Researcher: The target is an acyl-CoA thioester hydrolase from Olleya, and the site spans several strands and neighbouring loops.

Target sequence: MKSYSQTLTVTPNDLDELNHVNNVKYIEWVNQVAKAHWVTHATQQILDQYFWVLISHHIDYKQEIVLGQTVTLNTYVKSCQGLTSIRVVEILVDGKICAYSETKWCLIHTENNKPARITSEIITLFQ

Starting minibinder: SREDELADELFEMFEDVLDEIKASGSKERMYELMEEFMERYREIVAEQGFNEEERRFFRNLLGLFVPAFKHAIRNA

Co-folded model of the target and the binder:
Amino acid sequence: MKSYSQTLTVTPNDLDELNHVNNVKYIEWVNQVAKAHWVTHATQQILDQYFWVLISHHIDYKQEIVLGQTVTLNTYVKSCQGLTSIRVVEILVDGKICAYSETKWCLIHTENNKPARITSEIITLFQ
Amino acid sequence: SREDELADELFEMFEDVLDEIKASGSKERMYELMEEFMERYREIVAEQGFNEEERRFFRNLLGLFVPAFKHAIRNA
Repeated sequence: MKSYSQTLTVTPNDLDELNHVNNVKYIEWVNQVAKAHWVTHATQQILDQYFWVLISHHIDYKQEIVLGQTVTLNTYVKSCQGLTSIRVVEILVDGKICAYSETKWCLIHTENNKPARITSEIITLFQ
Repeated sequence: SREDELADELFEMFEDVLDEIKASGSKERMYELMEEFMERYREIVAEQGFNEEERRFFRNLLGLFVPAFKHAIRNA
């Protein structure tokens, strides 16, 4: 499975009252890298015809992240068939997983907001 | 998985009902079809013995079908 990565550095605006990265920020990062992966690989025609809607989000917090650390967001599609895809996002510092996310997505036709079965063309984009 | 297989089956049922809505000549009947689908959907899911996470998935999936029905009814 193809993977996609981004890096960022923790800033004070990312922190909670305990001086750790806020849990909401982890969710923002998950969505950010997922969208970037999709937009980078999909053709303009596919981007015009479809969008993804989040069905469920599971996240395991394994280690706190603090100010000034460099965070790697790594993502890949674990499963992509039928009605849903499952996306993994790993949030890493120094090669260690600090959070692990699985999100489940449904494909939607832009024209009529109708849920769509995932096409072979789209499956191929993530292989 | 049992979740994925049922999701496929419920999607086929959704498509069938959507086609019936488009063939209907009555807004009242269209809403009846949508309501009947939603009741049947919930009953089928309730019978499966799914855990809380799985039940939430099916609630969220149903929430995606409803806008599609409403779109079809509006444009009928």

Modeller: The binder meets that site with helices 1 and 3. Every structure and binding effect discussed here is computed, not measured.

Researcher: What does F to H at position 11 do?

Modeller: In helix 1, F11 rests against target L83, P115, A116 and R117. The variant is predicted to bind worse. Histidine loses A116 and hydrogen-bonds to R117 and the P115 backbone, which may not repay the cost of burying a polar ring here.

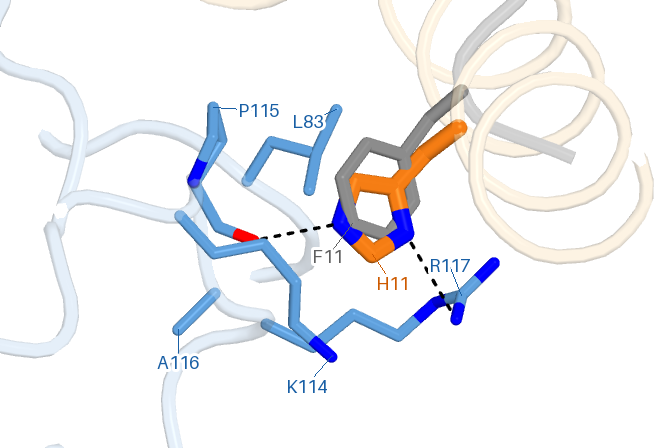
F to H at position 11 near target L83, P115 and R117, with the old side chain gray, the new orange and target residues blue. In every panel, a dashed line is a polar contact in that particular model; the text counts only contacts that most of the models share.

Researcher: And A to I at position 68?

Modeller: A68, in helix 3, touches target K114. Predicted binding is far weaker. Isoleucine also reaches target P115, but binder F14, E15 and L64 lose contacts, suggesting that its bulk crowds the interface.

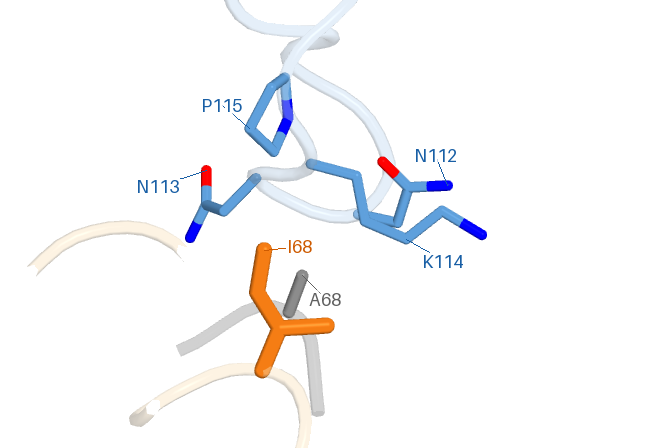
A to I at position 68, beside target K114 and P115.

Researcher: N to R at position 60?

Modeller: N60, in helix 3, hydrogen-bonds to the backbone of target I55. This variant is superior by the score and becomes the baseline, the design that later replacements build on. Arginine bonds to the target's L54 backbone and lies against I55, which binder L64 releases. Its length probably lets it combine bonding with packing.

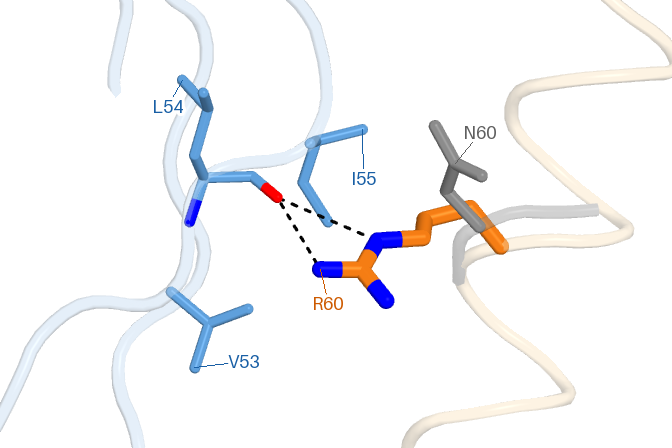
N to R at position 60, beside target L54 and I55.

Researcher: F to L at position 11?

Modeller: F11 now contacts target L83, P115 and R117. The variant is predicted to bind more tightly and is carried forward. Leucine keeps L83 and R117, while binder D4, L61 and P67 gain target Q81, L83 and N113 respectively. Some contacts lapse, but the smaller side chain may let the helices settle differently.

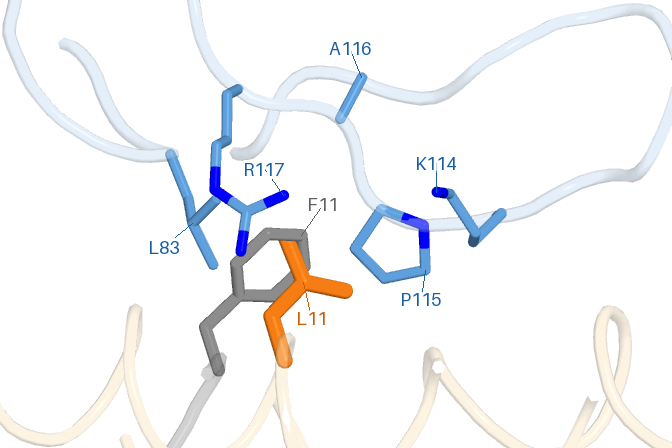
F to L at position 11, near target L83, P115 and R117.

Researcher: What about L to Y at position 18?

Modeller: L18, in helix 1, only grazes target K114. The result is inferior by the score. Tyrosine packs against K114, but binder E15 loses its salt bridge there, and binder D4 and P67 lose contacts too, perhaps outweighing the gain.

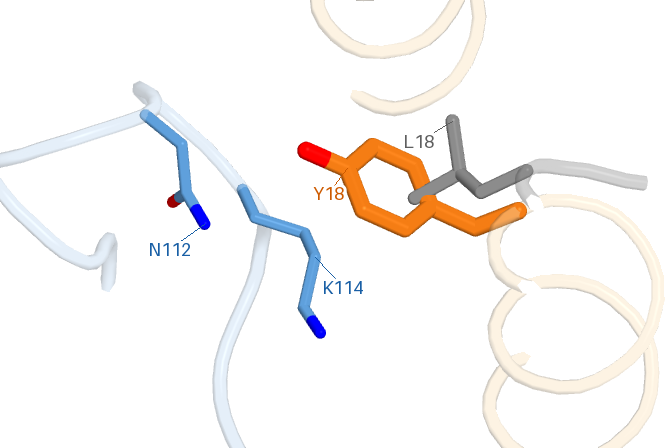
L to Y at position 18, near target N112 and K114.

Researcher: Take E to D at position 15, R to T at position 60 and F to W at position 65 together.

Modeller: E15 pairs with target K114 and R117, R60 holds target L54 and I55, and F65 meets target P115. The combination is predicted to bind far worse. W65 keeps its contact, but D15 loses R117 and T60 the backbone bond. Shorter reach may matter, though no replacement is isolated.

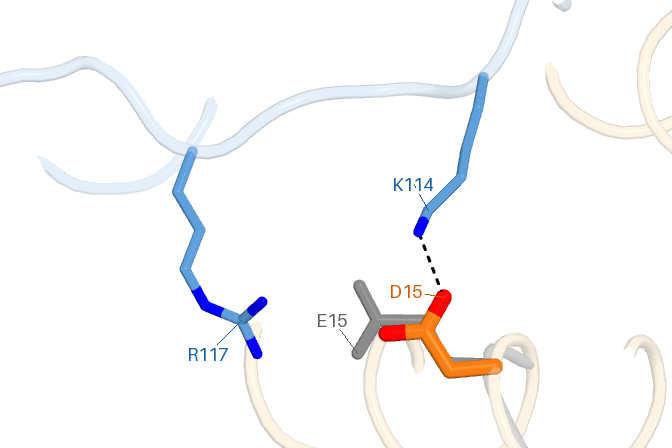
E to D at position 15, with target K114 and R117.

Researcher: L to M at position 64?

Modeller: L64, in helix 3, sits against target V53 and C106. Binding is predicted to weaken. Methionine keeps both and adds target I55, so the contacts don't explain the result.

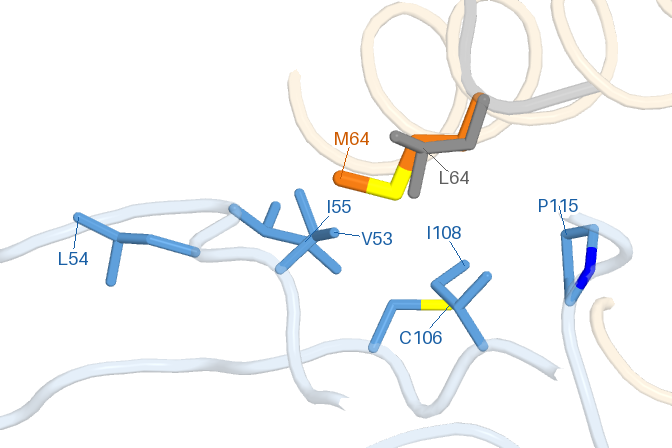
L to M at position 64, among target V53, I55 and C106.

Researcher: How about L to H at position 11, E to D at position 12 and E to R at position 36?

Modeller: L11 touches target L83 and R117, E12 brushes R117, and E36, in helix 2, has no lasting contact. This variant is far inferior by the score. H11 hydrogen-bonds to target P115 and R117, and D12 forms a salt bridge with R117 while binder E15 loses its own. R36 stays unengaged. Histidine is a plausible but unproven cause.

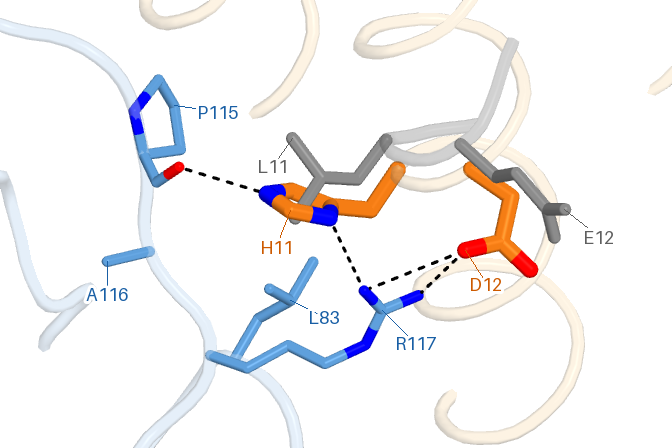
L to H at position 11 and E to D at position 12, near target P115 and R117.

Researcher: And E to D at position 12, L to Y at position 18 and P to N at position 67?

Modeller: E12 and L18 skim target R117 and K114 respectively, and P67 leans on target N113. The variant is predicted to bind better and becomes the baseline. D12 bridges to R117, Y18 lies against K114, and N67 nearly leaves N113. Removing proline may relieve helix 3. Since tyrosine alone was unfavourable, its companions seem to matter, but their shares are unknown.

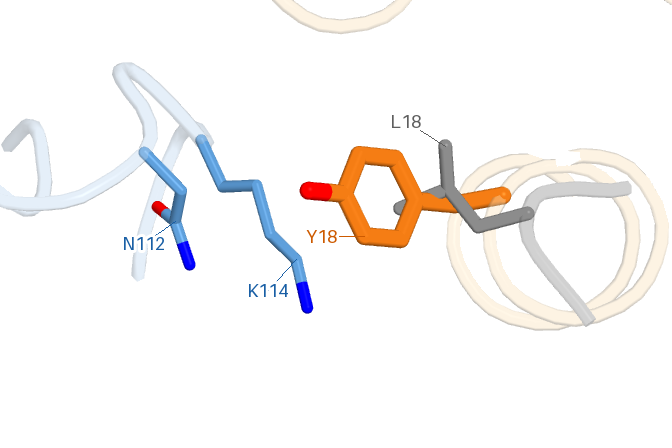
L to Y at position 18, beside target N112 and K114.

Researcher: L to M at position 11, D to W at position 12 and F to D at position 65?

Modeller: L11 contacts target L83, P115 and R117, D12 pairs with R117, and F65 covers P115. Predicted binding is much weaker. M11 keeps its partners, W12 trades the salt bridge for packing, and D65 hardly reaches P115. Losing a charge pair and placing charge beside a nonpolar ring could both hurt.

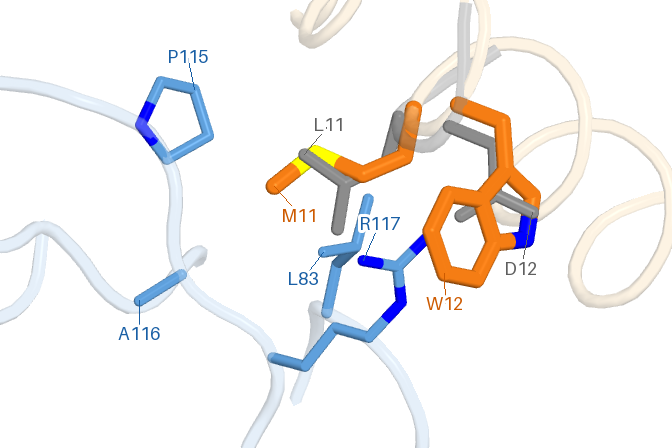
L to M at position 11 and D to W at position 12, near target L83, P115 and R117.

Researcher: What of F to W at position 14, Y to D at position 18 and E to N at position 53?

Modeller: F14 touches target K114 and P115, Y18 touches K114, and E53 hydrogen-bonds to target H58. By the score, the variant is inferior. W14 retains only K114, while D18 and N53 disengage. Any of those losses might contribute.

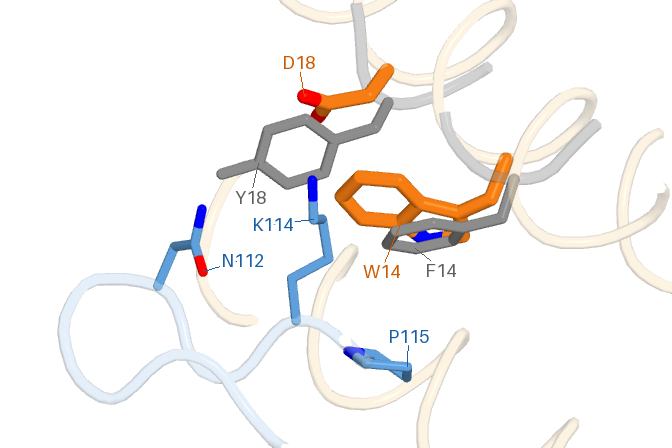
F to W at position 14 and Y to D at position 18, near target K114 and P115.

Researcher: L to Y at position 11?

Modeller: L11 lies against target L83, P115 and R117. Predicted binding is about the same, so leucine stays. Tyrosine keeps these partners and bonds to the P115 backbone, but gains and losses across the interface may cancel.

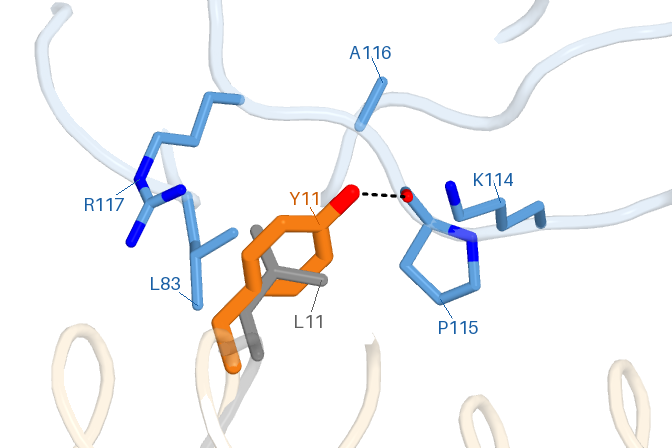
L to Y at position 11, near target L83, P115 and R117.

Researcher: M to R at position 13, G to P at position 25 and E to A at position 28?

Modeller: These lie in helix 1, a loop and helix 2, none steadily touching the target. The score is essentially level, and the baseline stands. The new residues are equally unengaged, which probably explains it.

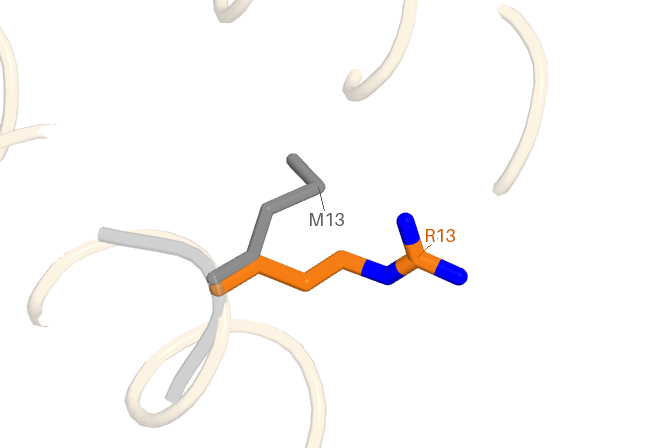
M to R at position 13, with no target residue close enough to draw.

Researcher: D to E at position 8?

Modeller: D8, in helix 1, makes a salt bridge and a backbone hydrogen bond with target R117. Predicted binding hardly changes, and aspartate remains. Glutamate loses the hydrogen bond and touches target G82; keeping the charge pair may suffice.

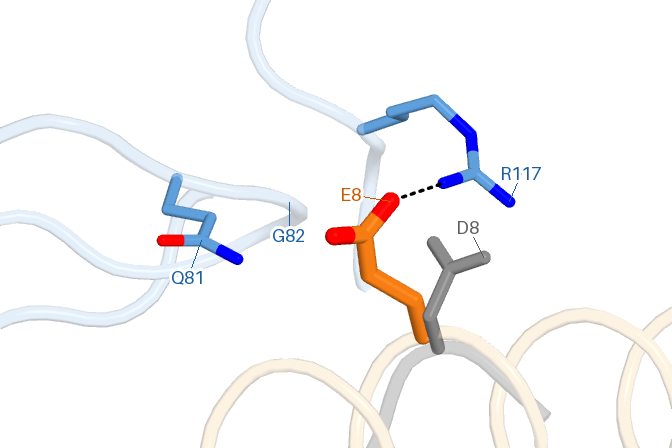
D to E at position 8, near target G82 and R117.

Researcher: Consider D to W at position 8, L to W at position 64 and H to Y at position 71.

Modeller: D8 pairs with target R117, L64 touches target C106, and H71 meets target N112. The variant is predicted to bind far more weakly. W8 loses the salt bridge, W64 shifts to target V53, I108 and P115, and Y71 scarcely reaches N112. Lost charge and added bulk are both plausible causes.

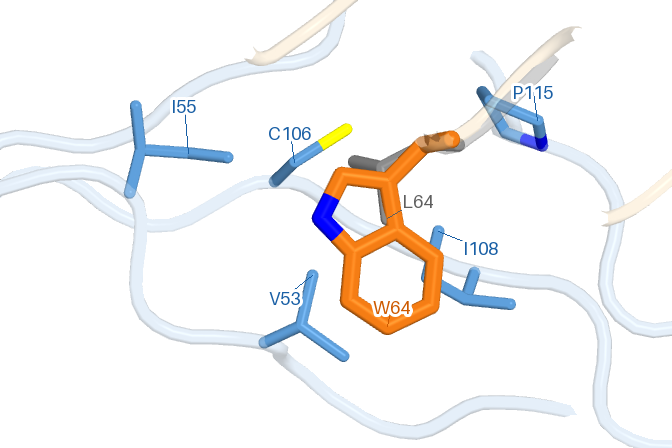
L to W at position 64, among target V53, C106, I108 and P115.

Researcher: E to R at position 3, Y to L at position 18 and N to P at position 67?

Modeller: E3, in helix 1, bridges to target K104, Y18 rests on target K114, and N67 grazes target N113. This is far inferior by the score. R3 puts positive charge beside K104, L18 largely releases K114, and P67 regains N113. Repulsion likely contributes, although the reversions may too.

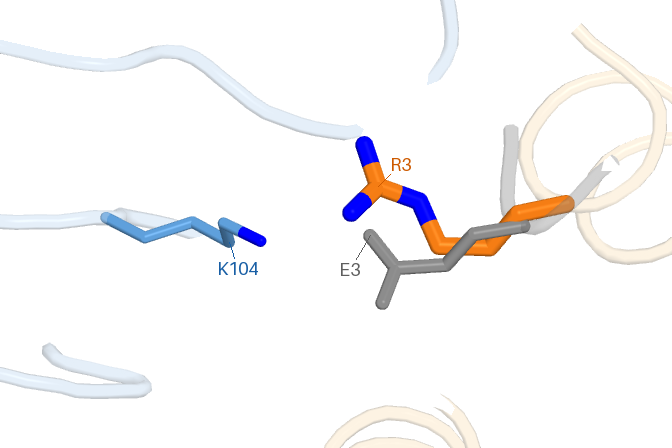
E to R at position 3, beside target K104.

Researcher: E to K at position 9, L to H at position 11 and Y to F at position 41?

Modeller: Only L11 steadily touches the target, at L83, P115 and R117. The variant is predicted to bind about equally well and isn't kept. H11 retains those partners and again hydrogen-bonds to P115 and R117, while K9 and F41 stay unengaged. Histidine's effect apparently depends on the surrounding sequence.

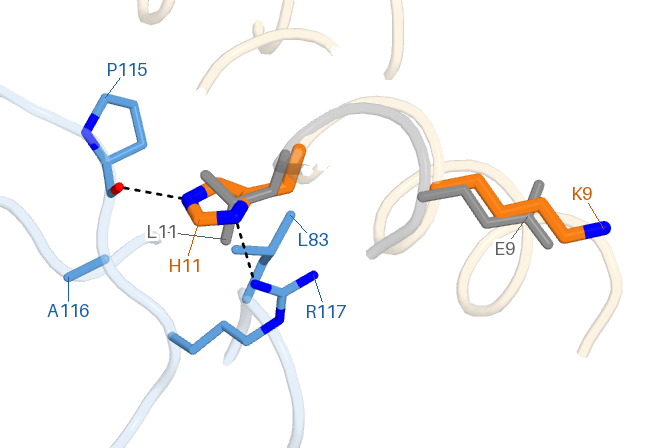
L to H at position 11 and E to K at position 9, with target L83, P115 and R117.

Researcher: Which design is best overall?

Modeller: The one carrying L11, D12, Y18, R60 and N67. It is predicted to bind far better than the start, with a confidently modelled interface.

Final sequence: SREDELADELLDMFEDVYDEIKASGSKERMYELMEEFMERYREIVAEQGFNEEERRFFRRLLGLFVNAFKHAIRNA

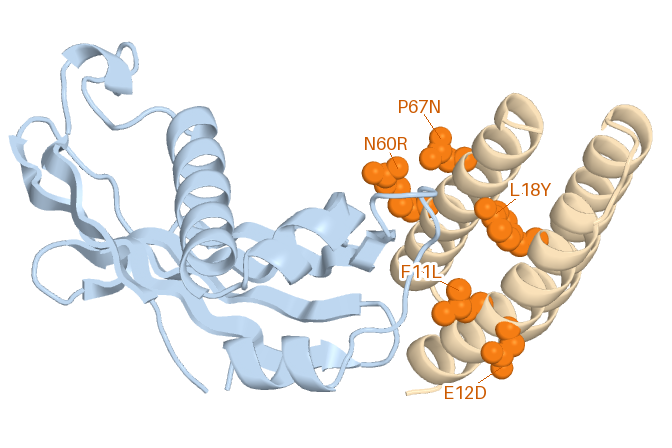
The final complex, with the target pale blue, the binder pale orange and side chains differing from the start as orange spheres.

Researcher: What does this target want from a binder?

Modeller: The predictions favour acidic residues on helix 1 facing the target's positive charges: E3 for K104, D8 and D12 for R117, and E15 for K114. Binder F14, Y18 and F65 supply aromatic packing along the target's K114–P115 loop. Much of that evidence comes from combined replacements.

Single replacements favour leucine over phenylalanine at position 11, with tyrosine comparable to leucine, and arginine at 60 to reach the target's strand backbone. They also prefer leucine to methionine at 64, and small alanine to isoleucine at 68. Binder F57 packs against the strands too, but is untested.

The predictions argue against bulk at 68 and, less directly, against positive charge at 3, charge at 65, and trading the acids at 8 or 12 for tryptophan. An added contact is best judged alongside what it displaces.